# Editing a nanobody against a multi-ubiquitin domain-containing protein

The target is a multi-ubiquitin domain-containing protein from Pseudomonadota.

Target sequence, possibly a single domain: MNTSVHESKQQKHAVHIKIDEVQYVLPSNEATGAELRALVPVPGDRDLWLDVHGPKDDILIRPESNYDVKSGSDFYTAPSTINPGGM

Starting nanobody, numbered sequentially rather than by an antibody scheme: EVQLVESGGGVVQPGGSLRLSCAASGFTFSIYGFYWYRQAAGIERELIASIDKDGETFYVDSVKGRFTISRDNSENTMYLQMNSLRAEDTGLYYCAALTAVLVDGIPVVLKYWGQGTLVTVSS

The two are predicted to dock like this:
Amino acid sequence: MNTSVHESKQQKHAVHIKIDEVQYVLPSNEATGAELRALVPVPGDRDLWLDVHGPKDDILIRPESNYDVKSGSDFYTAPSTINPGGM
Amino acid sequence: EVQLVESGGGVVQPGGSLRLSCAASGFTFSIYGFYWYRQAAGIERELIASIDKDGETFYVDSVKGRFTISRDNSENTMYLQMNSLRAEDTGLYYCAALTAVLVDGIPVVLKYWGQGTLVTVSS
Repeated sequence: MNTSVHESKQQKHAVHIKIDEVQYVLPSNEATGAELRALVPVPGDRDLWLDVHGPKDDILIRPESNYDVKSGSDFYTAPSTINPGGM
Repeated sequence: EVQLVESGGGVVQPGGSLRLSCAASGFTFSIYGFYWYRQAAGIERELIASIDKDGETFYVDSVKGRFTISRDNSENTMYLQMNSLRAEDTGLYYCAALTAVLVDGIPVVLKYWGQGTLVTVSS
């Protein structure tokens, strides 16, 4: 929807995240998994995960899915065959 | 004046093929990825294929084996080859591009959309 909303502001909902300890600013609090994966060099044998603090399992980021991303979200990559949370 | 311009849409019979193009201009930084989205009448826009700066591709199950995404980095152009088209492939096809600008060493990600190109698959 951001059809160059006429220059005034790039983003009203800037979101600050980390992926593998590298900081990024996103233009929106929604992103597809494919968009998130594109930000880092993710070899075909690695998955992208959202680190969910607390007792719940981390979330596997699927390329086709849309995610609600909040400032402070921490993502990481891990080998697909070794991740104990991988399904 | 960043622009994404889709082309190649049209009317085709089931089983036919189309090749969509998405030409990017006005970008001063590398494009992290190109994305094709499809919107059928009454349905939200859905991601169908993507290709990143390293050439890694993704396809949703409904188009795997029939559609092929590619990019020509020297021309900043992305393509979608659509084979074995079906009636349910009818819709408005949008390209999107993801890029970033460094602000104090931090990548600030930007997303741009094209205006869409119509594909109609009718018997």

Every structure and outcome here comes from prediction, not from measurement.

Step 1. With S50→V in CDR2 and L98→H in CDR3 in place, the binder is predicted to fall far short of the starting design, which is the first template. In that design, binder S50 only grazes target A34, while binder L98 rests against E35 on the same target helix. The edited nanobody has no reliable pose, so its contacts cannot be read and neither edit can be blamed alone. Both are dropped.

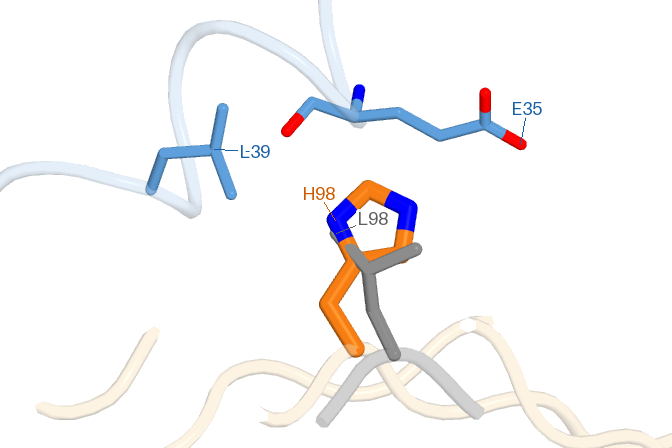
The L98→H edit beside target E35 and L39, with the old side chain in gray, the new one in orange and target residues in blue. Each close-up shows one of several predicted models, with close polar atoms joined by dashes; only those that persist from model to model count as bonds in the text.

Step 2. After S50→M and D54→M, both in CDR2, the binder is expected to show about the same affinity as the template. M50 brushes target A34 as lightly as serine does, and M54 gives up the aspartate's faint contact with target P41. The pose shifts, parting binder Y32 from target L39 and binder I106 from target Q23 and Y24. Neither methionine finds a surface to settle on, which may be why the added hydrophobic bulk brings no gain. The template stays.

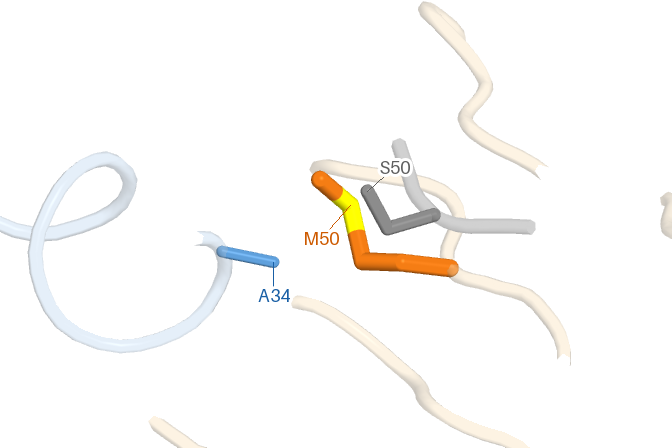
The S50→M edit beside target A34.

Step 3. Against the target, I106→E in CDR3 makes for a far worse predicted binder. The isoleucine lies against Q23 and Y24 on a target strand, whereas the glutamate variant cannot be placed with confidence. A plausible reading is that this spot suits a nonpolar side chain, since a carboxylate is costly to pull out of water without a compensating partner. I106 is kept.

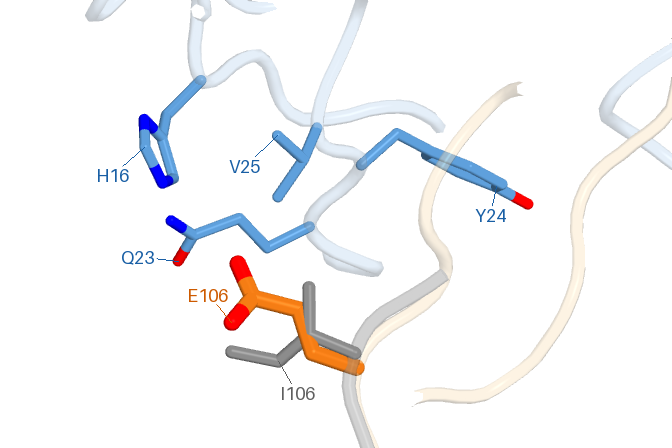
The I106→E edit beside target H16, Q23, Y24 and V25.

Step 4. With D52→P in CDR2 in place, the binder is predicted to outbind the template. Neither residue holds a steady contact with the target, so direct contacts do not explain the gain. Elsewhere, the binder's framework Y37 gains a hydrogen bond to target T32, while binder Y32 loses target L39 and binder I106 loses target Y24. Proline restricts the backbone and removes a negative charge, and either might help the loop sit better. P52 enters the template.

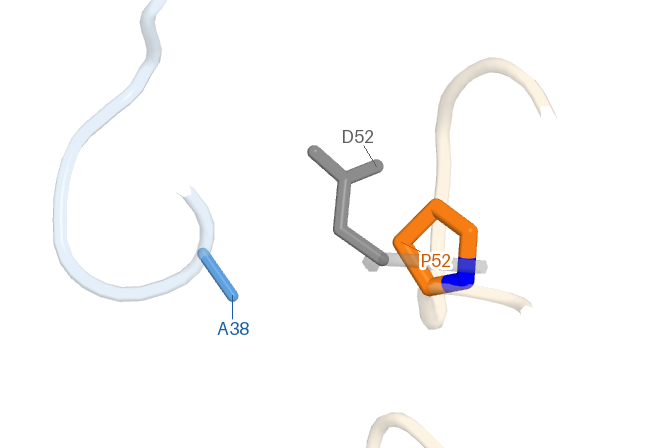
The D52→P edit beside target A38.

Step 5. After L98→Y in CDR3, the binder shows a large computed loss in affinity relative to the template. Leucine packs against target E35, but tyrosine meets target A38 instead, and binder K111 also loses its packing against E35. The ring may be too bulky for this position, disturbing the side chains gathered around the target glutamate. L98 stays.

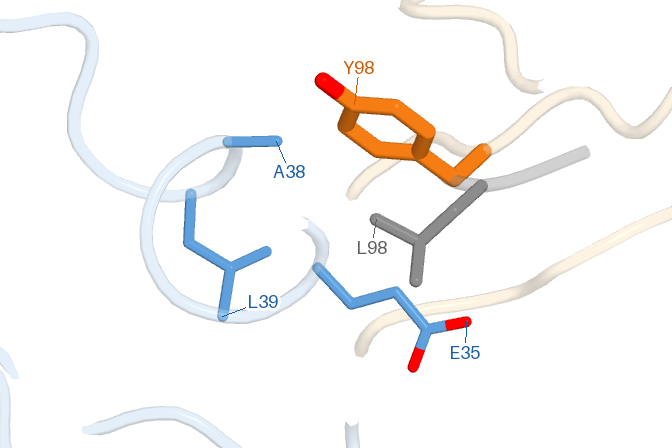
The L98→Y edit beside target E35, A38 and L39.

Step 6. Against the target, P107→Y in CDR3 is predicted to make a better binder. Proline already touches target Y24 and shares a backbone hydrogen bond with target V25. Tyrosine keeps both, reaches target V22 and adds a backbone hydrogen bond with target Q23. Proline has no amide hydrogen to donate, so replacing it probably lets CDR3 pair more fully with the target strand. Nearby, binder I106 regains target Y24, while binder V108 loses target V25. Y107 joins P52 in the template.

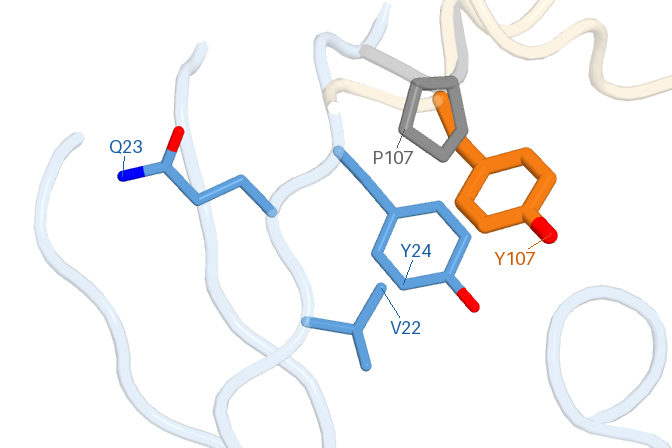
The P107→Y edit beside target V22, Q23 and Y24.

Step 7. With Y107→N and V109→A in CDR3, the modelled binder underperforms the template by a wide margin. The backbone hydrogen bonds survive at both positions. N107 stays against target Y24 and adds a hydrogen bond to the backbone of target Q23, though it loses target V22. Binder V109 nestles among target V25, L26, P27 and L39, of which alanine reaches only L26. The edits are not separated, but together they suggest that strand pairing needs hydrophobic packing to support it. Neither is kept.

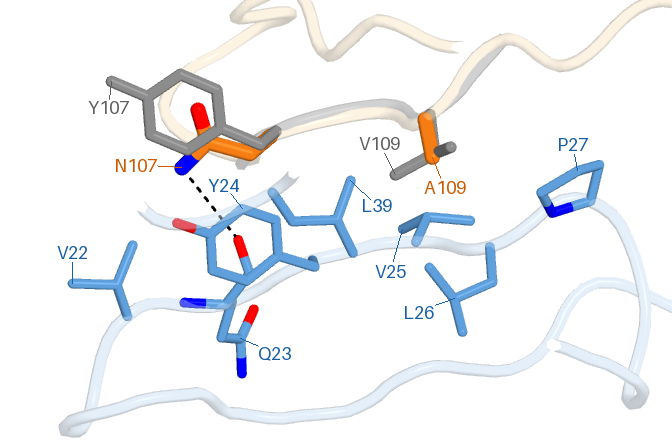
The Y107→N and V109→A edits beside target V22 through P27 and L39.

Step 8. After Y35→R in CDR1 and F58→S in CDR2, predicted affinity falls far below the template's. Binder Y35 lies on target helix residues A34 and E35, and binder F58 covers target loop residues P63 and E64. With both rings gone, no dependable pose emerges. Replacing two broad packing surfaces with a charged side chain and a small polar one is the likely cause, though each edit's share is unknown. The template is unchanged.

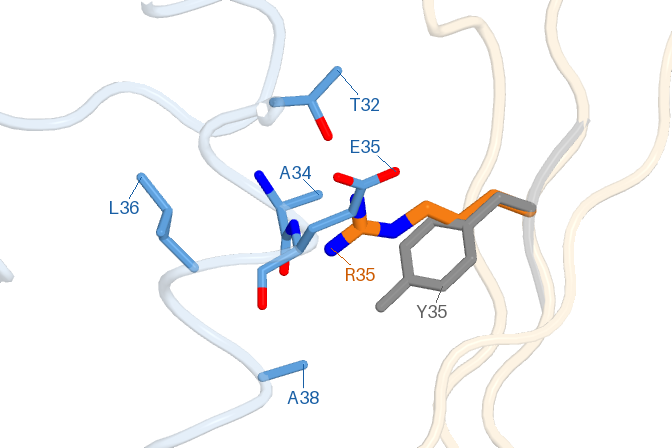
The Y35→R edit, with the variant laid onto the earlier design's pose, beside target T32, A34, E35, L36 and A38.

Step 9. Against the target, K111→N in CDR3 makes for a worse binder in the prediction. Lysine lies along target E35 and forms a salt bridge with it, while the shorter, neutral asparagine only skims target P27 and E35. A new contact between binder A100 and target Y24 apparently cannot make up for the lost reach and charge pairing. K111 is retained.

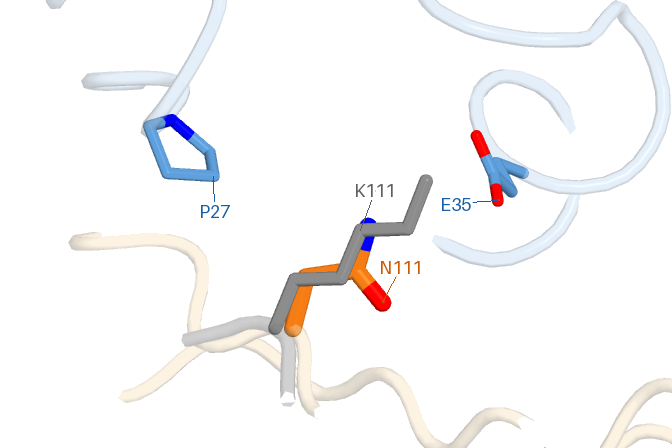
The K111→N edit beside target P27 and E35.

Step 10. With Y35→F in CDR1 in place, the binder is expected to roughly match the template. Phenylalanine sits on target A34 and E35 just as tyrosine does, suggesting that the hydroxyl is dispensable. Binder L98 picks up target L39, and binder A100 and V109 pick up target Y24, yet these extra contacts bring no clear benefit. The template keeps Y35 at this step.

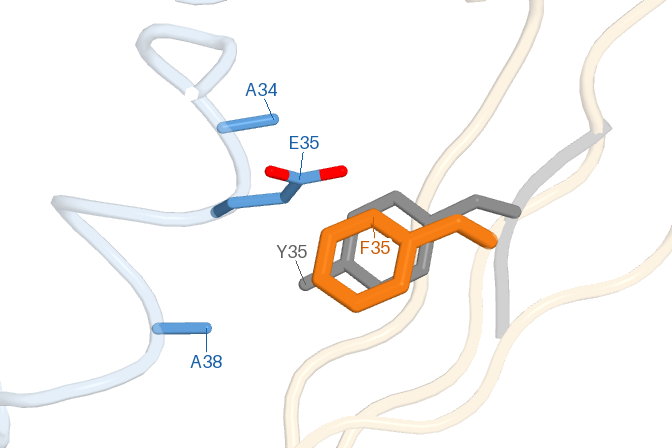
The Y35→F edit beside target A34, E35 and A38.

Step 11. After Y32→N in CDR1, computed affinity is about level with the template's. Binder Y32 has no stable target contact in this template, while asparagine forms a hydrogen bond to the backbone of target A38. Binder P52, E56 and L98 gain packing against target A38, G44 and L39, respectively, but binder Y37 loses both its hydrogen bond and its packing with target T32. The gains and losses may cancel, and the template stays as it is.

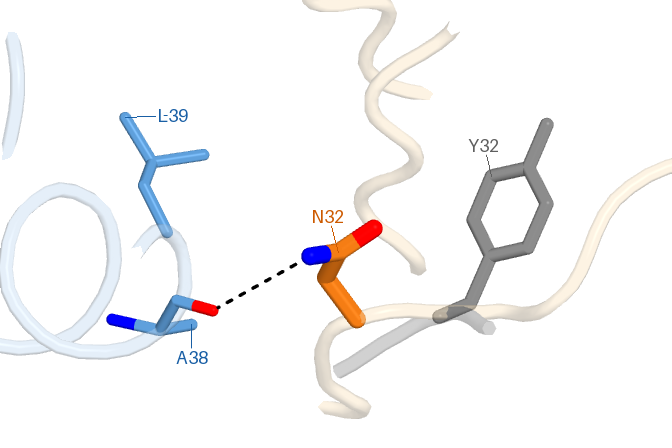
The Y32→N edit, with the old binder laid onto the new pose, beside target A38 and L39.

Step 12. Against the target, F58→N in CDR2 is expected to make a worse binder. The phenyl ring rests on target P63 and E64, whereas asparagine makes no lasting contact. Binder V109 gains target Y24, but that does not rescue the design. Aromatic rings stack well against proline, so losing this packing probably accounts for the decline. F58 stays.

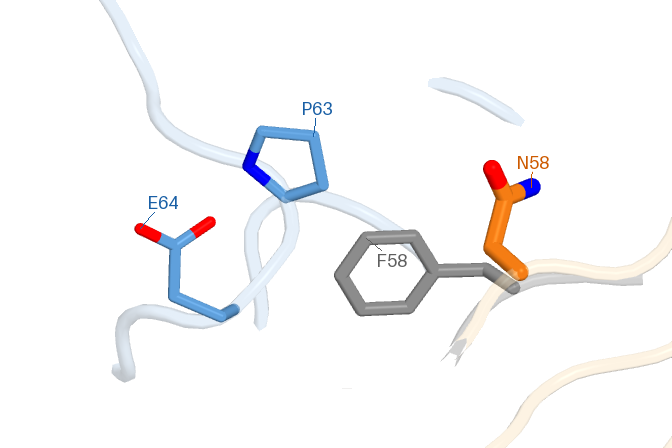
The F58→N edit beside target P63 and E64.

Step 13. With Y107→W in CDR3 in place, the binder is predicted to perform about as well as the template. Tryptophan preserves the backbone hydrogen bonds with target Q23 and V25 and the packing against target Y24, but no longer reaches target V22. That contact therefore seems optional, and the larger ring offers no evident advantage. The template keeps Y107.

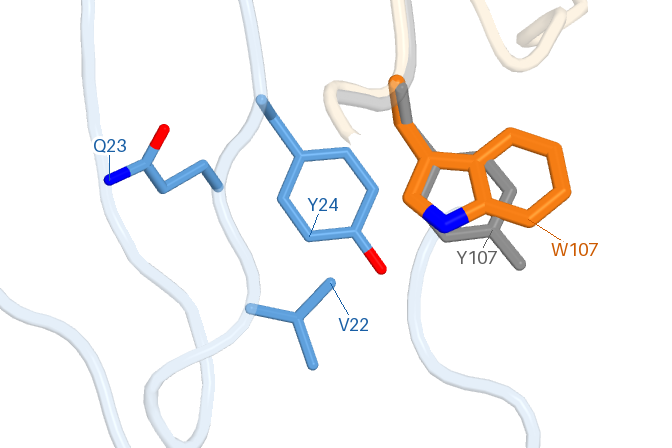
The Y107→W edit beside target V22, Q23 and Y24.

Step 14. After S50→D in CDR2, the binder shows a predicted loss in affinity relative to the template. Serine and aspartate both make only glancing contact with target A34, so the contacts leave the result unexplained. One possibility is that a negative charge is unwelcome so near the helix carrying target E35. S50 is kept.

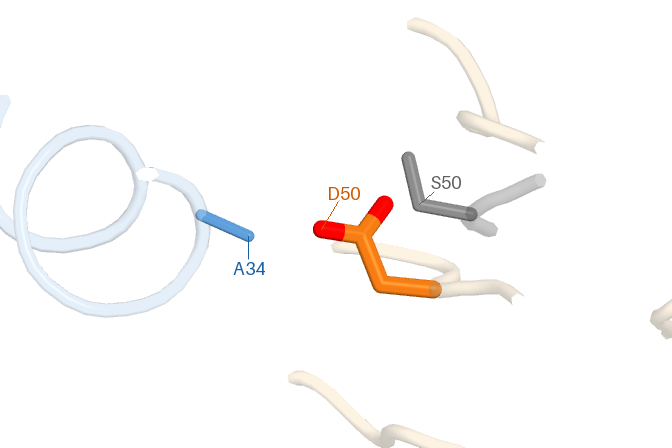
The S50→D edit beside target A34.

Step 15. Against the target, L98→D in CDR3 makes for a worse modelled binder. Where leucine offers target E35 a nonpolar surface, aspartate brings a second negative charge close to it, and the two probably repel. Taken with the tyrosine in step 5, this suggests that binder position 98 suits an uncharged side chain of moderate size. The edit is dropped.

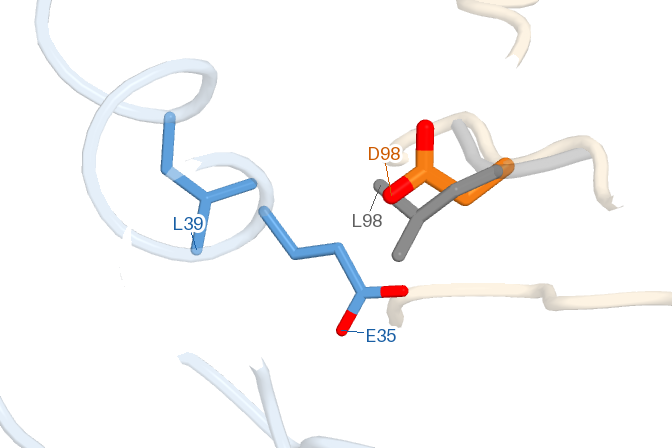
The L98→D edit beside target E35 and L39.

Step 16. With V103→E and K111→D in CDR3, the binder is predicted to underperform the template heavily. Binder position 103 has no steady hold on the target before or after. At binder position 111, the salt bridge and packing with target E35 vanish, leaving aspartate just brushing target P27. The pose moves, with binder Y37 losing its packing against target T32 and binder V109 gaining target Y24. Step 9 makes the charge reversal the likelier cause, although the added glutamate may contribute. Both edits are discarded.

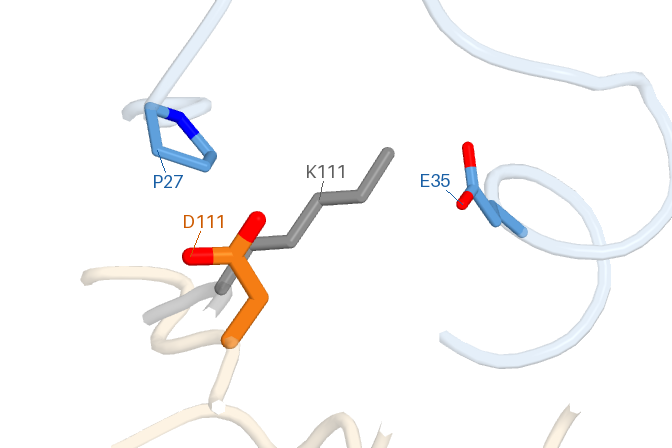
The K111→D edit beside target P27 and E35.

Step 17. After Y32→N and Y35→F together in CDR1, the binder is expected to gain affinity over the template. N32 lightly touches target A38 and L39, where tyrosine has no steady contact, and F35 extends its packing from target A34 and E35 to A38. Binder P52, E56 and V109 gain contacts with target A38, G44 and Y24, respectively. Each edit alone is about neutral on this same template, so the gain belongs to the pair. Perhaps trimming both side chains lets the nanobody settle closer to the helix. Both enter the template.

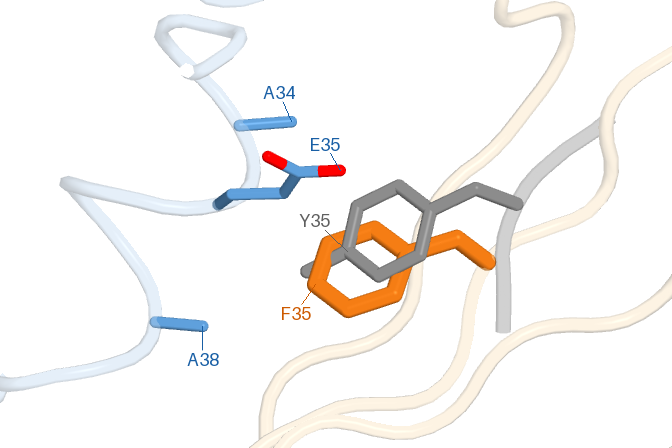
The Y35→F edit beside target A34, E35 and A38.

Step 18. Against the target, Y107→I in CDR3 leaves predicted binding essentially unchanged. Like tyrosine, isoleucine packs against target V22 and Y24 and makes backbone hydrogen bonds with target Q23 and V25. Binder V109 loses its packing with target Y24 and V25 at no clear cost. An aromatic ring thus seems unnecessary at binder position 107, where three sizeable side chains with a free backbone amide perform alike. The template keeps Y107.

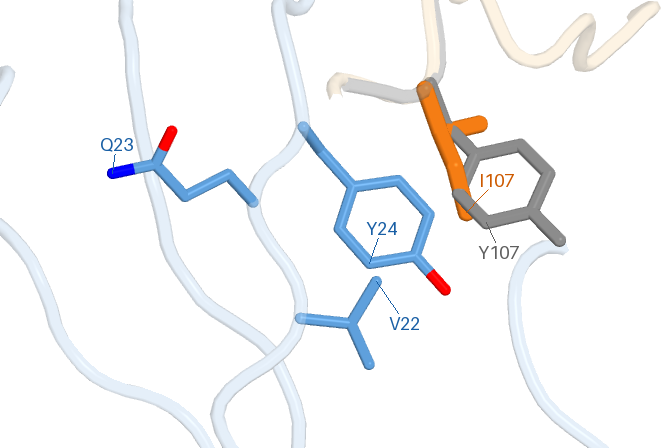
The Y107→I edit beside target V22, Q23 and Y24.

The best design overall carries Y32→N, Y35→F, D52→P and P107→Y. It is predicted to bind far better than the starting nanobody, and its interface is modelled with confidence.

Final sequence: EVQLVESGGGVVQPGGSLRLSCAASGFTFSINGFFWYRQAAGIERELIASIPKDGETFYVDSVKGRFTISRDNSENTMYLQMNSLRAEDTGLYYCAALTAVLVDGIYVVLKYWGQGTLVTVSS

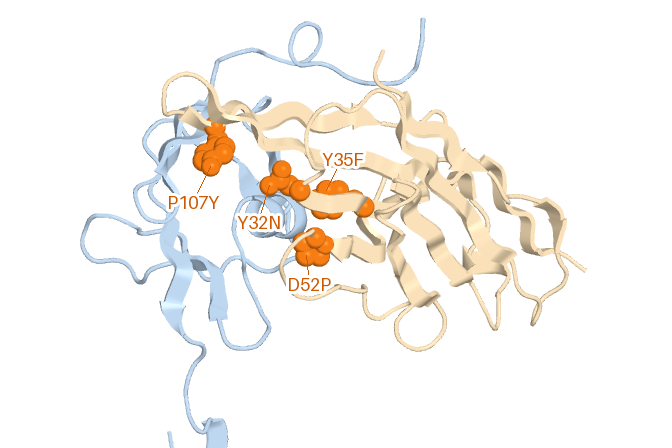
The whole final complex, with the target in pale blue, the binder in pale orange and the side chains that differ from the start as orange spheres.

The predictions favor a binder whose CDR3 pairs with the target strand from V22 to L26. Binder position 107 does best with a backbone able to hydrogen-bond to target Q23 and V25 and a substantial, largely nonpolar side chain, such as tyrosine, tryptophan or isoleucine. Hydrophobic binder residues I106 and V109 flank it. Glutamate at 106 is strongly disfavored, as is asparagine at 107 combined with alanine at 109.

At the target helix, the predictions favor surrounding E35 with the binder's positive K111, a hydrogen bond from Y37, and packing from L98 and an aromatic ring at position 35. Binder F35 helps when paired with N32, and P52 helps too, ending up against target A38. Farther out, the binder's F58 ring is preferred over asparagine against target P63 and E64. The binder changes to avoid near the helix are acidic side chains at 50 or 98, a bulky tyrosine at 98, and loss of the positive charge at 111.